# Nanobody design against a PilZ domain-containing protein

Target, a PilZ domain-containing protein: MYDREQRFKMEDTMNAARIEYTEKGVMNAASRRCDIVRISMSSATLAILTQFNLPKQFYLDIPDARITKVGCLLMKVNVNNTIEVRFLRLLTQKELNKIFVYSTHPAHRDYVLDIRA

Starting nanobody (both chains are numbered sequentially): QVQLVESGGGMVQPGGSLRLSCAASGFTFSDSSMSWVRRAPGKGPEWVSSILSLGNVALYADSVKGRFTISRDNAKNTLYLQMNSLKPEDTALYYCAKHSVIGGKKRIDWGQGTQVTVSS

The predicted pose of the binder on its target:
Amino acid sequence: MYDREQRFKMEDTMNAARIEYTEKGVMNAASRRCDIVRISMSSATLAILTQFNLPKQFYLDIPDARITKVGCLLMKVNVNNTIEVRFLRLLTQKELNKIFVYSTHPAHRDYVLDIRA
Amino acid sequence: QVQLVESGGGMVQPGGSLRLSCAASGFTFSDSSMSWVRRAPGKGPEWVSSILSLGNVALYADSVKGRFTISRDNAKNTLYLQMNSLKPEDTALYYCAKHSVIGGKKRIDWGQGTQVTVSS
Repeated sequence: MYDREQRFKMEDTMNAARIEYTEKGVMNAASRRCDIVRISMSSATLAILTQFNLPKQFYLDIPDARITKVGCLLMKVNVNNTIEVRFLRLLTQKELNKIFVYSTHPAHRDYVLDIRA
Repeated sequence: QVQLVESGGGMVQPGGSLRLSCAASGFTFSDSSMSWVRRAPGKGPEWVSSILSLGNVALYADSVKGRFTISRDNAKNTLYLQMNSLKPEDTALYYCAKHSVIGGKKRIDWGQGTQVTVSS
């Protein structure tokens, strides 16, 4: 249901996430940590440690936006330990805003040096 | 509760080196991106560096690129900043920072900071 010709704005970000998939020949789900380095309503660039045994379809959890199991299609593996994915549903603007609120990327941070009580 | 404790600051001459540490507790450190932020005398906060949760991707402010290296040890819940080739303009209170959302509003959790003073 994705329009490949629609291009949503890709934003730089820095958020933790998790890749979830079922390993071939195993009943148990598998999970890997990853980081989101760019994201739009339709796609993301994820930083990973290794592509070994990563399937071409998997789920992504984005705790900062309370997203569980958004479907992803692996589109490209880059040489710098990042991958390009397309979401199998669009993220909402509310979900994107949540991601940016938690982002440690300088483009999304409000620096208020409040002293915690 | 998020707790962040910075250490490793001190006085050094220009060209010197320091390694800052930040002990983190009260959250799942390995699931969080982390930052170093500094506040120089008479100035507002300045972002220095951020590192993603896996530790293999980092960003730096232009003013520190090539001189500072951020790293993390997720087994020890510790964030580091290796500062080399220090300059007087690096003099500041350095904070370890984690972004949070409380009551629907952004906030940054900080420690008390550790002072770095670079002077001849």

All structures and outcomes here are computed predictions, not experimental measurements.

## Design 1

Does S33Q raise, lower or preserve binding to the target?

Prediction: It lowers it. The binder's Ser33, in CDR1, rests against target Thr104. With glutamine, the binder cannot be placed reliably, so the cause is unclear. The starting nanobody remains the parent sequence, the best so far and the basis for comparison.

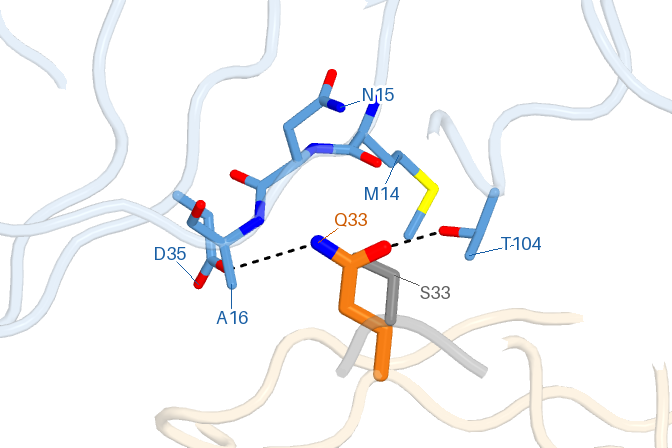
S33Q, with the old side chain gray, the new one orange and target residues, including Met14, Asp35 and Thr104, blue. In every panel, a dashed line is a polar contact in that particular model; the discussion ignores those that don't recur across predictions.

## Design 2

Would you expect D31L/S33N/R107Y to destabilise the complex?

Prediction: Yes, it is likely greatly destabilised. In the parent's CDR1, Asp31 forms a salt bridge with target Arg18 and Ser33 meets target Thr104, while CDR3's Arg107 has no steady partner. Leucine cannot form that bridge, but the new pose is uncertain and no single change can be blamed. None is kept.

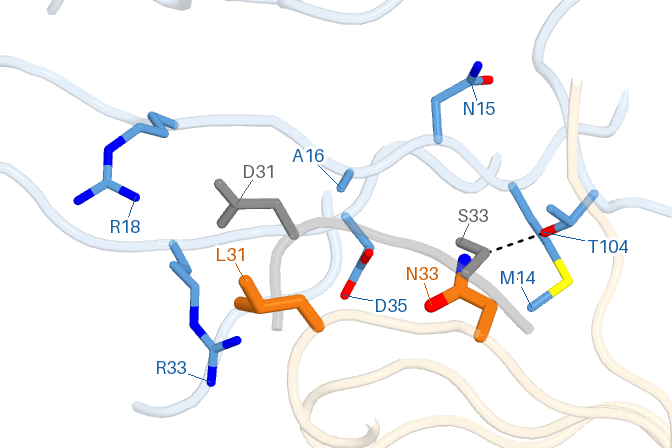
D31L and S33N near target Arg18, Arg33 and Thr104.

## Design 3

Does binding get worse or better with L54A/L59G?

Prediction: Much worse, most likely. In the parent's CDR2, Leu54 nestles against target Arg33, Cys34, Ile48 and Leu49, and Leu59 against target Met14 and His105. No dependable pose emerges, but trimming both leucines plausibly removes hydrophobic packing. The parent sequence stays.

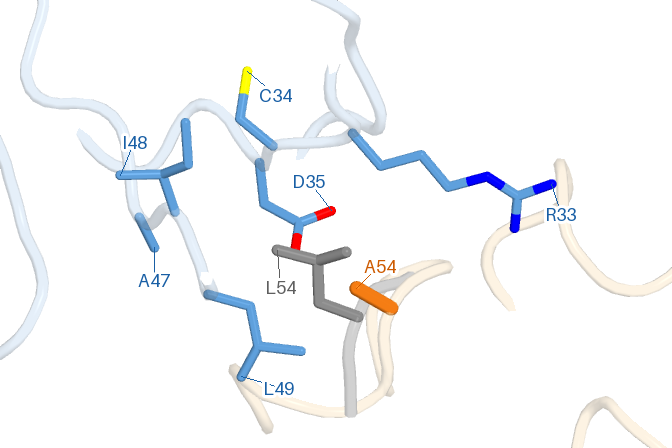
L54A beside target Cys34, Ile48 and Leu49.

## Design 4

Is M34S/S50I a stronger or weaker binder than the parent sequence?

Prediction: Much weaker. Binder Ser50, in CDR2, touches target Met14 and hydrogen-bonds to the backbone of target Thr104, which an isoleucine side chain cannot do. Binder Met34 has no steady target contact, though it may support CDR1 from within. The variant's placement is unresolved, and both changes are dropped.

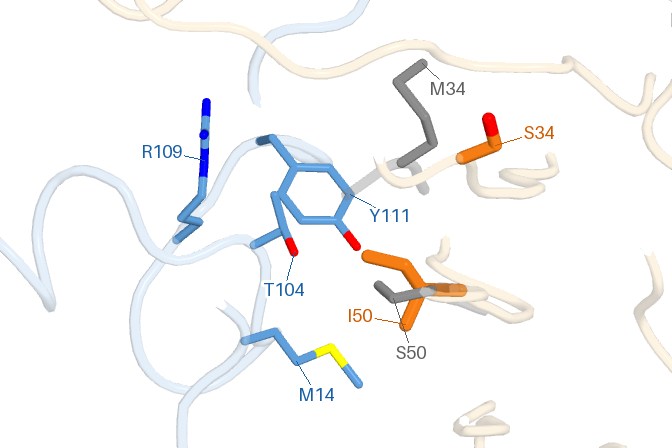
M34S and S50I with target Met14, Thr104 and Arg109.

## Design 5

Would K106F hurt how this binder sticks to the target?

Prediction: Yes, it is expected to hurt. Lys106, in the binder's CDR3, lies against target Val101. A rigid, uncharged ring may suit this spot less than a flexible amine, although there is no trustworthy pose to confirm that. Lysine stays.

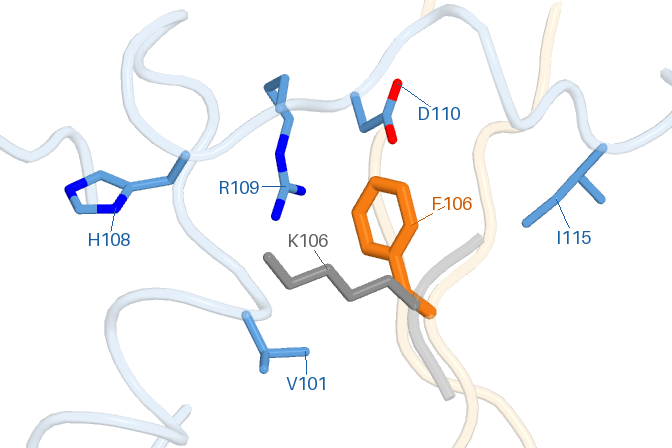
K106F near target Val101, His108 and Arg109.

## Design 6

Briefly, what does N56G do to binding?

Prediction: It impairs it. Asn56, in the binder's CDR2, hydrogen-bonds to the backbone of target Ile48. Glycine lacks a side chain and may also loosen the loop, though the resulting arrangement is uncertain. The change is discarded.

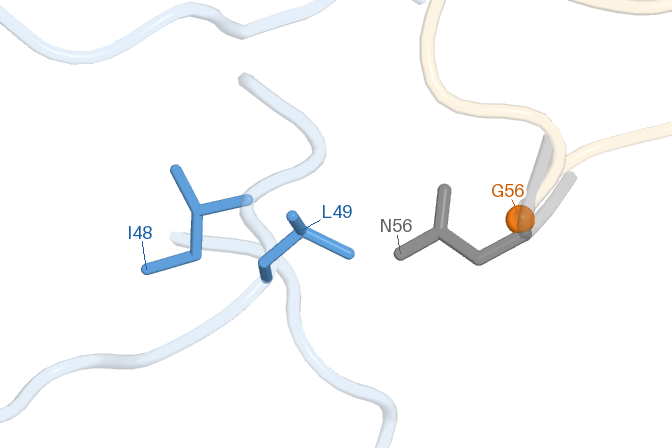
N56G beside target Ile48 and Leu49.

## Design 7

Does L52Q raise, lower or preserve binding?

Prediction: It lowers it sharply. Leu52, in the binder's CDR2, sits against target Met14 and Asp35. The variant has no reliable pose, but a polar amide is probably a poorer partner for methionine than a hydrophobic side chain. The parent sequence stands.

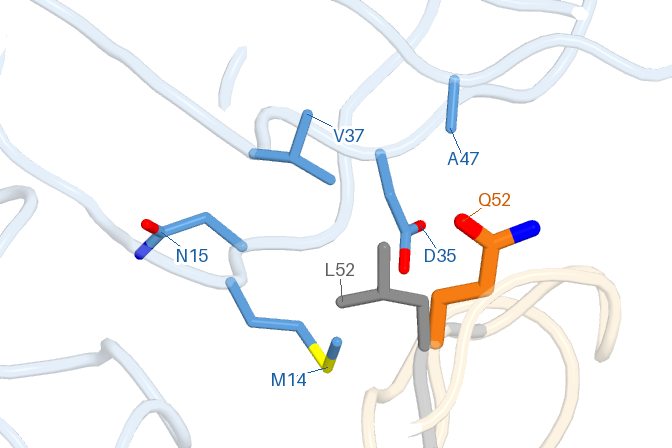
L52Q near target Met14, Asp35 and Val37.

## Design 8

Would you expect H99L/V101I to destabilise the complex?

Prediction: Yes, likely by a lot. In the parent's CDR3, His99 contacts target Thr104 and Arg109, and Val101 contacts target Tyr102. Losing histidine's polar ring among polar neighbours could be costly, but the changes come together and the new contacts are unknown. The pair is rejected.

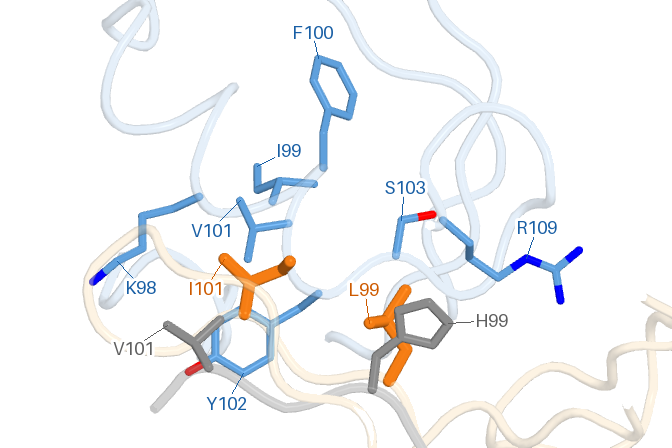
H99L/V101I laid onto the parent's pose, near target Val101, Tyr102 and Arg109.

## Design 9

Does binding get worse or better with L52Y/L54V/V101I?

Prediction: Better, most likely. Binder Tyr52 keeps leucine's contacts with target Met14 and Asp35, reaches target Val37 and hydrogen-bonds to the backbone of target Thr13. Binder Val54 retains its backbone bond to target Asp35 and adds packing against that residue and Ala47. Binder Ile101 touches target Asp64 as well as Tyr102.

The pose shifts, giving up the salt bridge to target Arg18 and binder Asn56's hydrogen bond, while binder Ser53 gains a bond to target Arg33. A closer CDR2 fit may outweigh the losses, but the credit is shared. This design becomes the parent sequence.

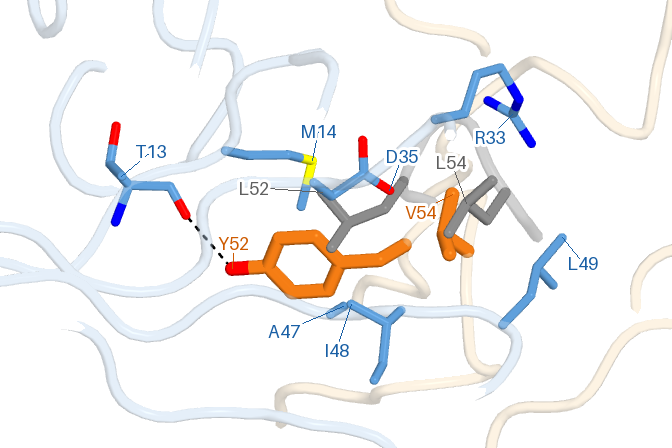
L52Y and L54V among target Thr13, Met14, Asp35 and Ala47.

## Design 10

Is D31Y/I108T a stronger or weaker binder than the parent sequence?

Prediction: Stronger. Binder Asp31, which pairs with target Arg33 in the shifted pose, becomes a tyrosine lying against the same arginine, a common partner for aromatic rings. In CDR3, Ile108 touches target Tyr111, whereas Thr108 finds no steady partner in this model. These contacts do not clearly explain the gain. Both changes carry forward.

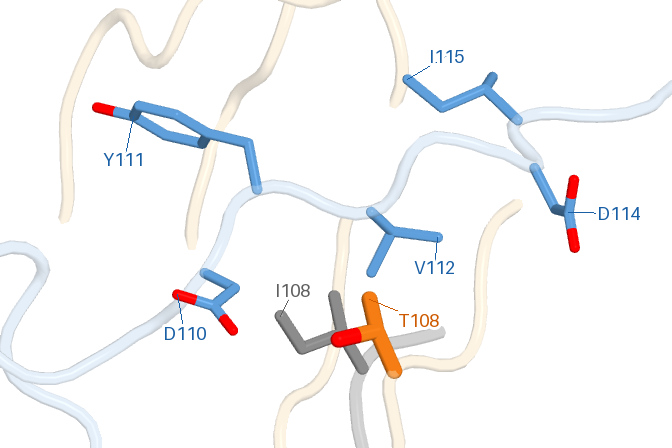
I108T near target Tyr111, Asp114 and Ile115.

## Design 11

Would G55R/I101V hurt how this binder sticks to the target?

Prediction: Yes, it is expected to hurt badly. Binder Gly55 only grazes target Ile48 and Asn81, and arginine makes no lasting contact there. Binder Val101 still meets target Tyr102 and also touches Asp64. The contacts explain little, though the CDR2 turn may need glycine's flexibility. Neither change is kept.

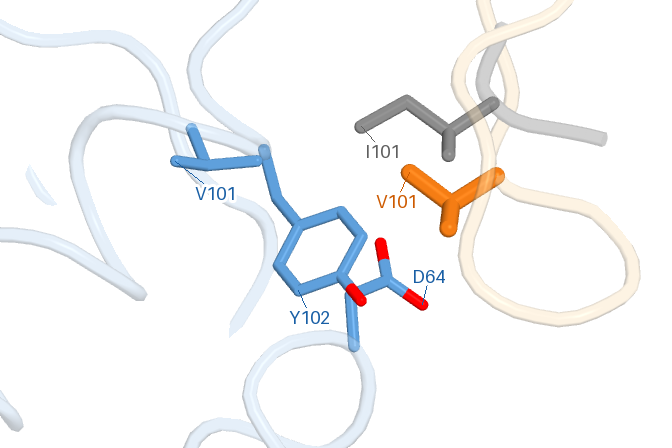
I101V beside target Asp64 and Tyr102.

## Design 12

Briefly, what does Y52A do to binding?

Prediction: It impairs it severely. Alanine still touches target Met14 and Asp35, but loses the contact with target Val37 and the hydrogen bond to Thr13. This lone change suggests that tyrosine's reach and hydroxyl matter. The binder keeps Tyr52.

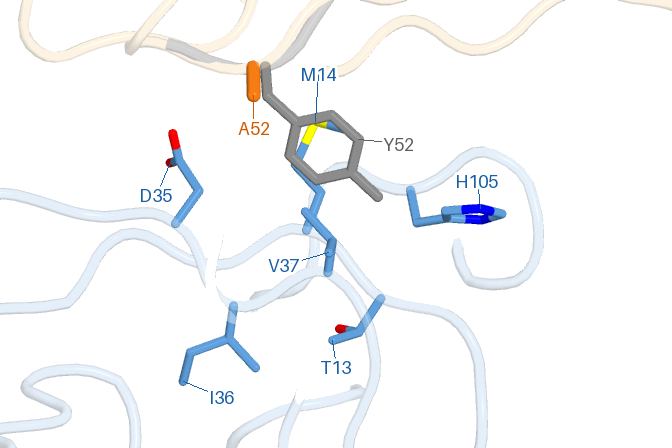
Y52A with target Thr13, Met14, Asp35 and Val37.

## Design 13

Does V54W/G55D/H99Y raise, lower or preserve binding?

Prediction: It lowers it greatly. In the parent, Val54 fits against the target's Cys34, Asp35 and Ala47 to Leu49, Gly55 skims the surface, and His99 hydrogen-bonds to target Arg109. Every replacement is larger, so crowding is plausible, but no credible pose shows it. The parent sequence is unchanged.

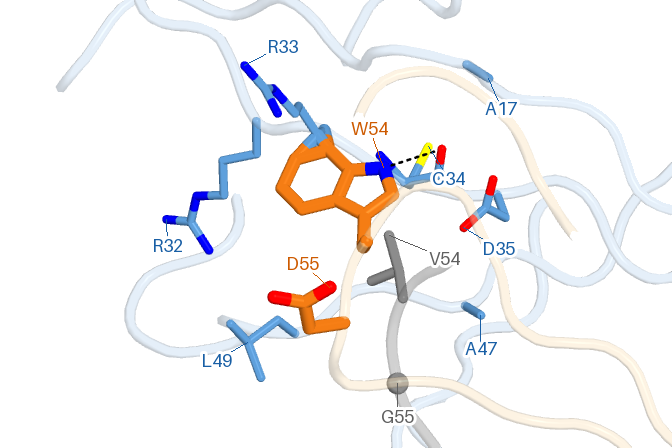
V54W and G55D near target Arg33, Cys34, Asp35 and Leu49.

## Design 14

Would you expect Y52L/V54L to destabilise the complex?

Prediction: Yes, it is likely strongly destabilised. With the starting leucines restored, binder position 52 loses target Thr13 and Val37, and position 54 trades packing against target Asp35 and Ala47 for Arg33. Binder His99 also loses its hydrogen bond to target Arg109. Tyr52 and Val54 appear valuable as a pair and are retained.

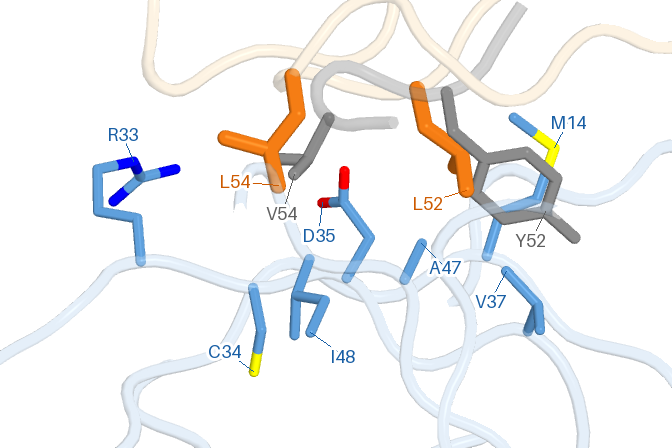
Y52L and V54L among target Met14, Asp35, Val37 and Ala47.

## Design 15

Does binding get worse or better with Y52L/V54L/K106L?

Prediction: Far worse, most likely. The pose moves, with binder Leu52 lacking the bond to target Thr13 and Leu54 losing the backbone bond to target Asp35. Binder Leu106 leans on target Arg109 and Tyr111 in place of lysine's hydrogen bond to the His108 backbone. That packing apparently cannot offset the losses, so the parent sequence stays.

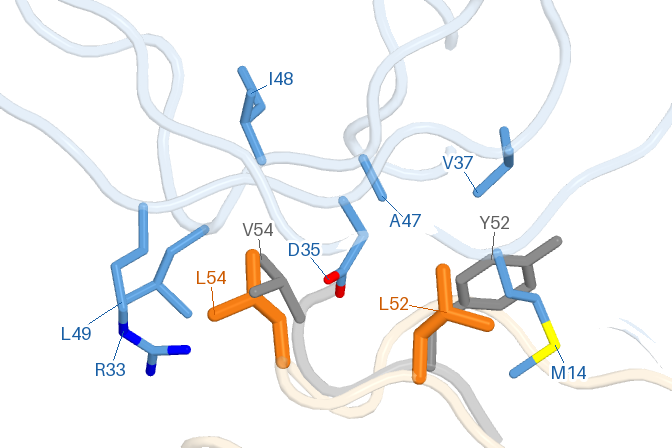
Y52L and V54L near target Met14, Asp35 and Ile48.

## Design 16

Is S33H a stronger or weaker binder than the parent sequence?

Prediction: Stronger. Like serine, binder His33 touches target Met14 and hydrogen-bonds to Thr104. It also reaches target Asn15 and Asp35, forming a hydrogen bond with the latter. A compact polar ring may span this gap better than flexible glutamine, though Design 1 has a different parent. S33H joins the parent sequence.

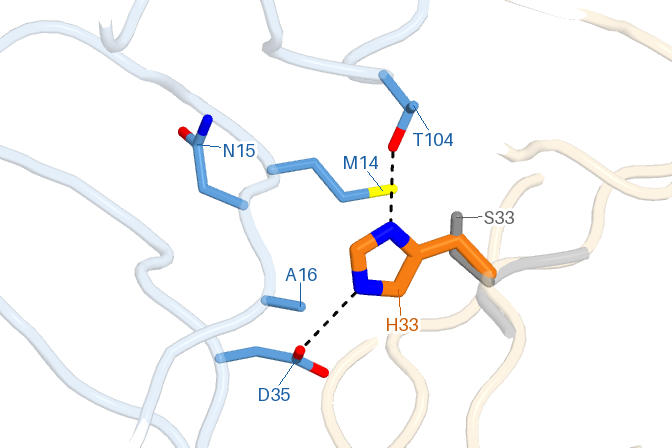
S33H among target Met14, Asn15, Asp35 and Thr104.

## Design 17

Would H33R/V54I hurt how this binder sticks to the target?

Prediction: Yes, it is expected to hurt. Arginine at binder position 33 keeps target Met14 and Thr104 but loses Asn15 and Asp35. Binder Ile54 picks up target Arg33 but loses Cys34 and Asp35, including the backbone bond. Weaker engagement of target Asp35 may be the shared cost. Both changes are dropped.

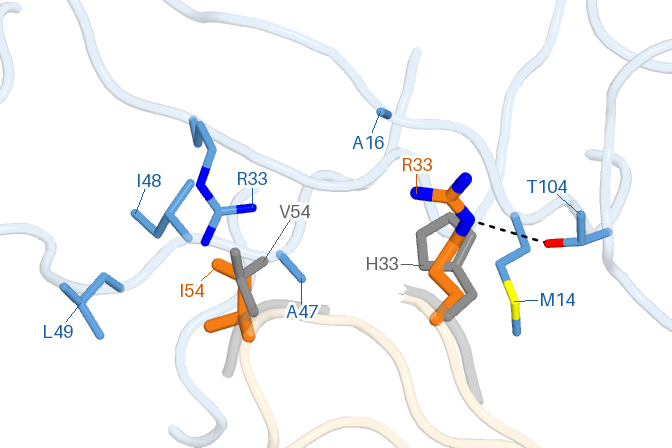
H33R and V54I with target Met14, Ala47, Ile48 and Thr104.

## Design 18

Briefly, what does S53H do to binding?

Prediction: It impairs it greatly. Binder Ser53 hydrogen-bonds to target Arg33 and Asp35. Histidine keeps the Asp35 bonds and touches target Cys34, but the Arg33 bond disappears, as does the one from binder Ser30's backbone. The larger ring may displace that arginine. Serine stays.

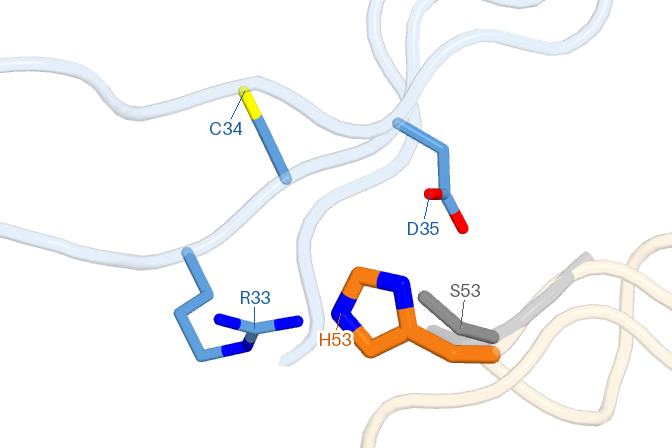
S53H beside target Arg33, Cys34 and Asp35.

## What this target wants

Design 16 is the best overall, carrying D31Y/S33H/L52Y/L54V/V101I/I108T, and is predicted to bind far better than the starting nanobody.

Final sequence: QVQLVESGGGMVQPGGSLRLSCAASGFTFSYSHMSWVRRAPGKGPEWVSSIYSVGNVALYADSVKGRFTISRDNAKNTLYLQMNSLKPEDTALYYCAKHSIIGGKKRTDWGQGTQVTVSS

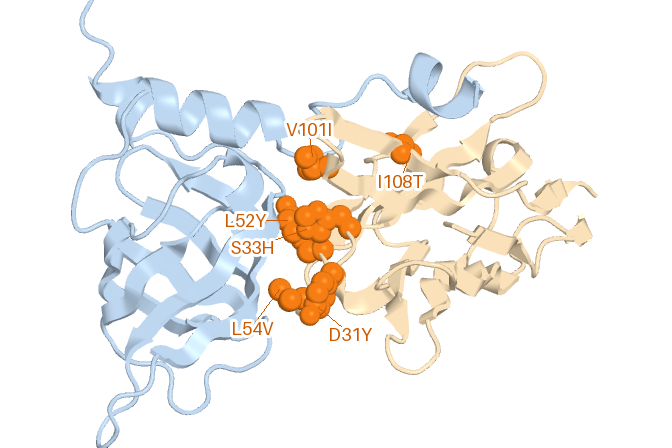
The final complex, with the target pale blue, the binder pale orange and side chains that differ from the start as orange spheres.

The predictions favor a binder whose CDR1 and CDR2 close around the target strand bearing Arg33 and Asp35. That means a polar ring at binder position 33, a hydrogen-bonding aromatic at 52, a small hydroxyl side chain at 53 and a compact hydrophobe at 54, probably followed by glycine. Binder Tyr31, Val54, Ile101 and Thr108 arrive only alongside other changes, so their individual worth is unresolved.

In CDR3, the predictions favor keeping His99 against target Thr104 and Arg109, and Lys106 within reach of the target's backbone. In the final model, binder Thr108 also hydrogen-bonds to target Arg109 and Asp114. The framework's Pro45, Trp47 and Trp110 cover target Tyr111 and its neighbours, although no design tests them.

The predictions disfavor alanine or glutamine at binder position 52, histidine at 53, glutamine at 33, glycine at 56 and phenylalanine at 106. Combined changes also caution against enlarging Val54 or Gly55, replacing His99, or giving up hydrogen bonds to target Asp35.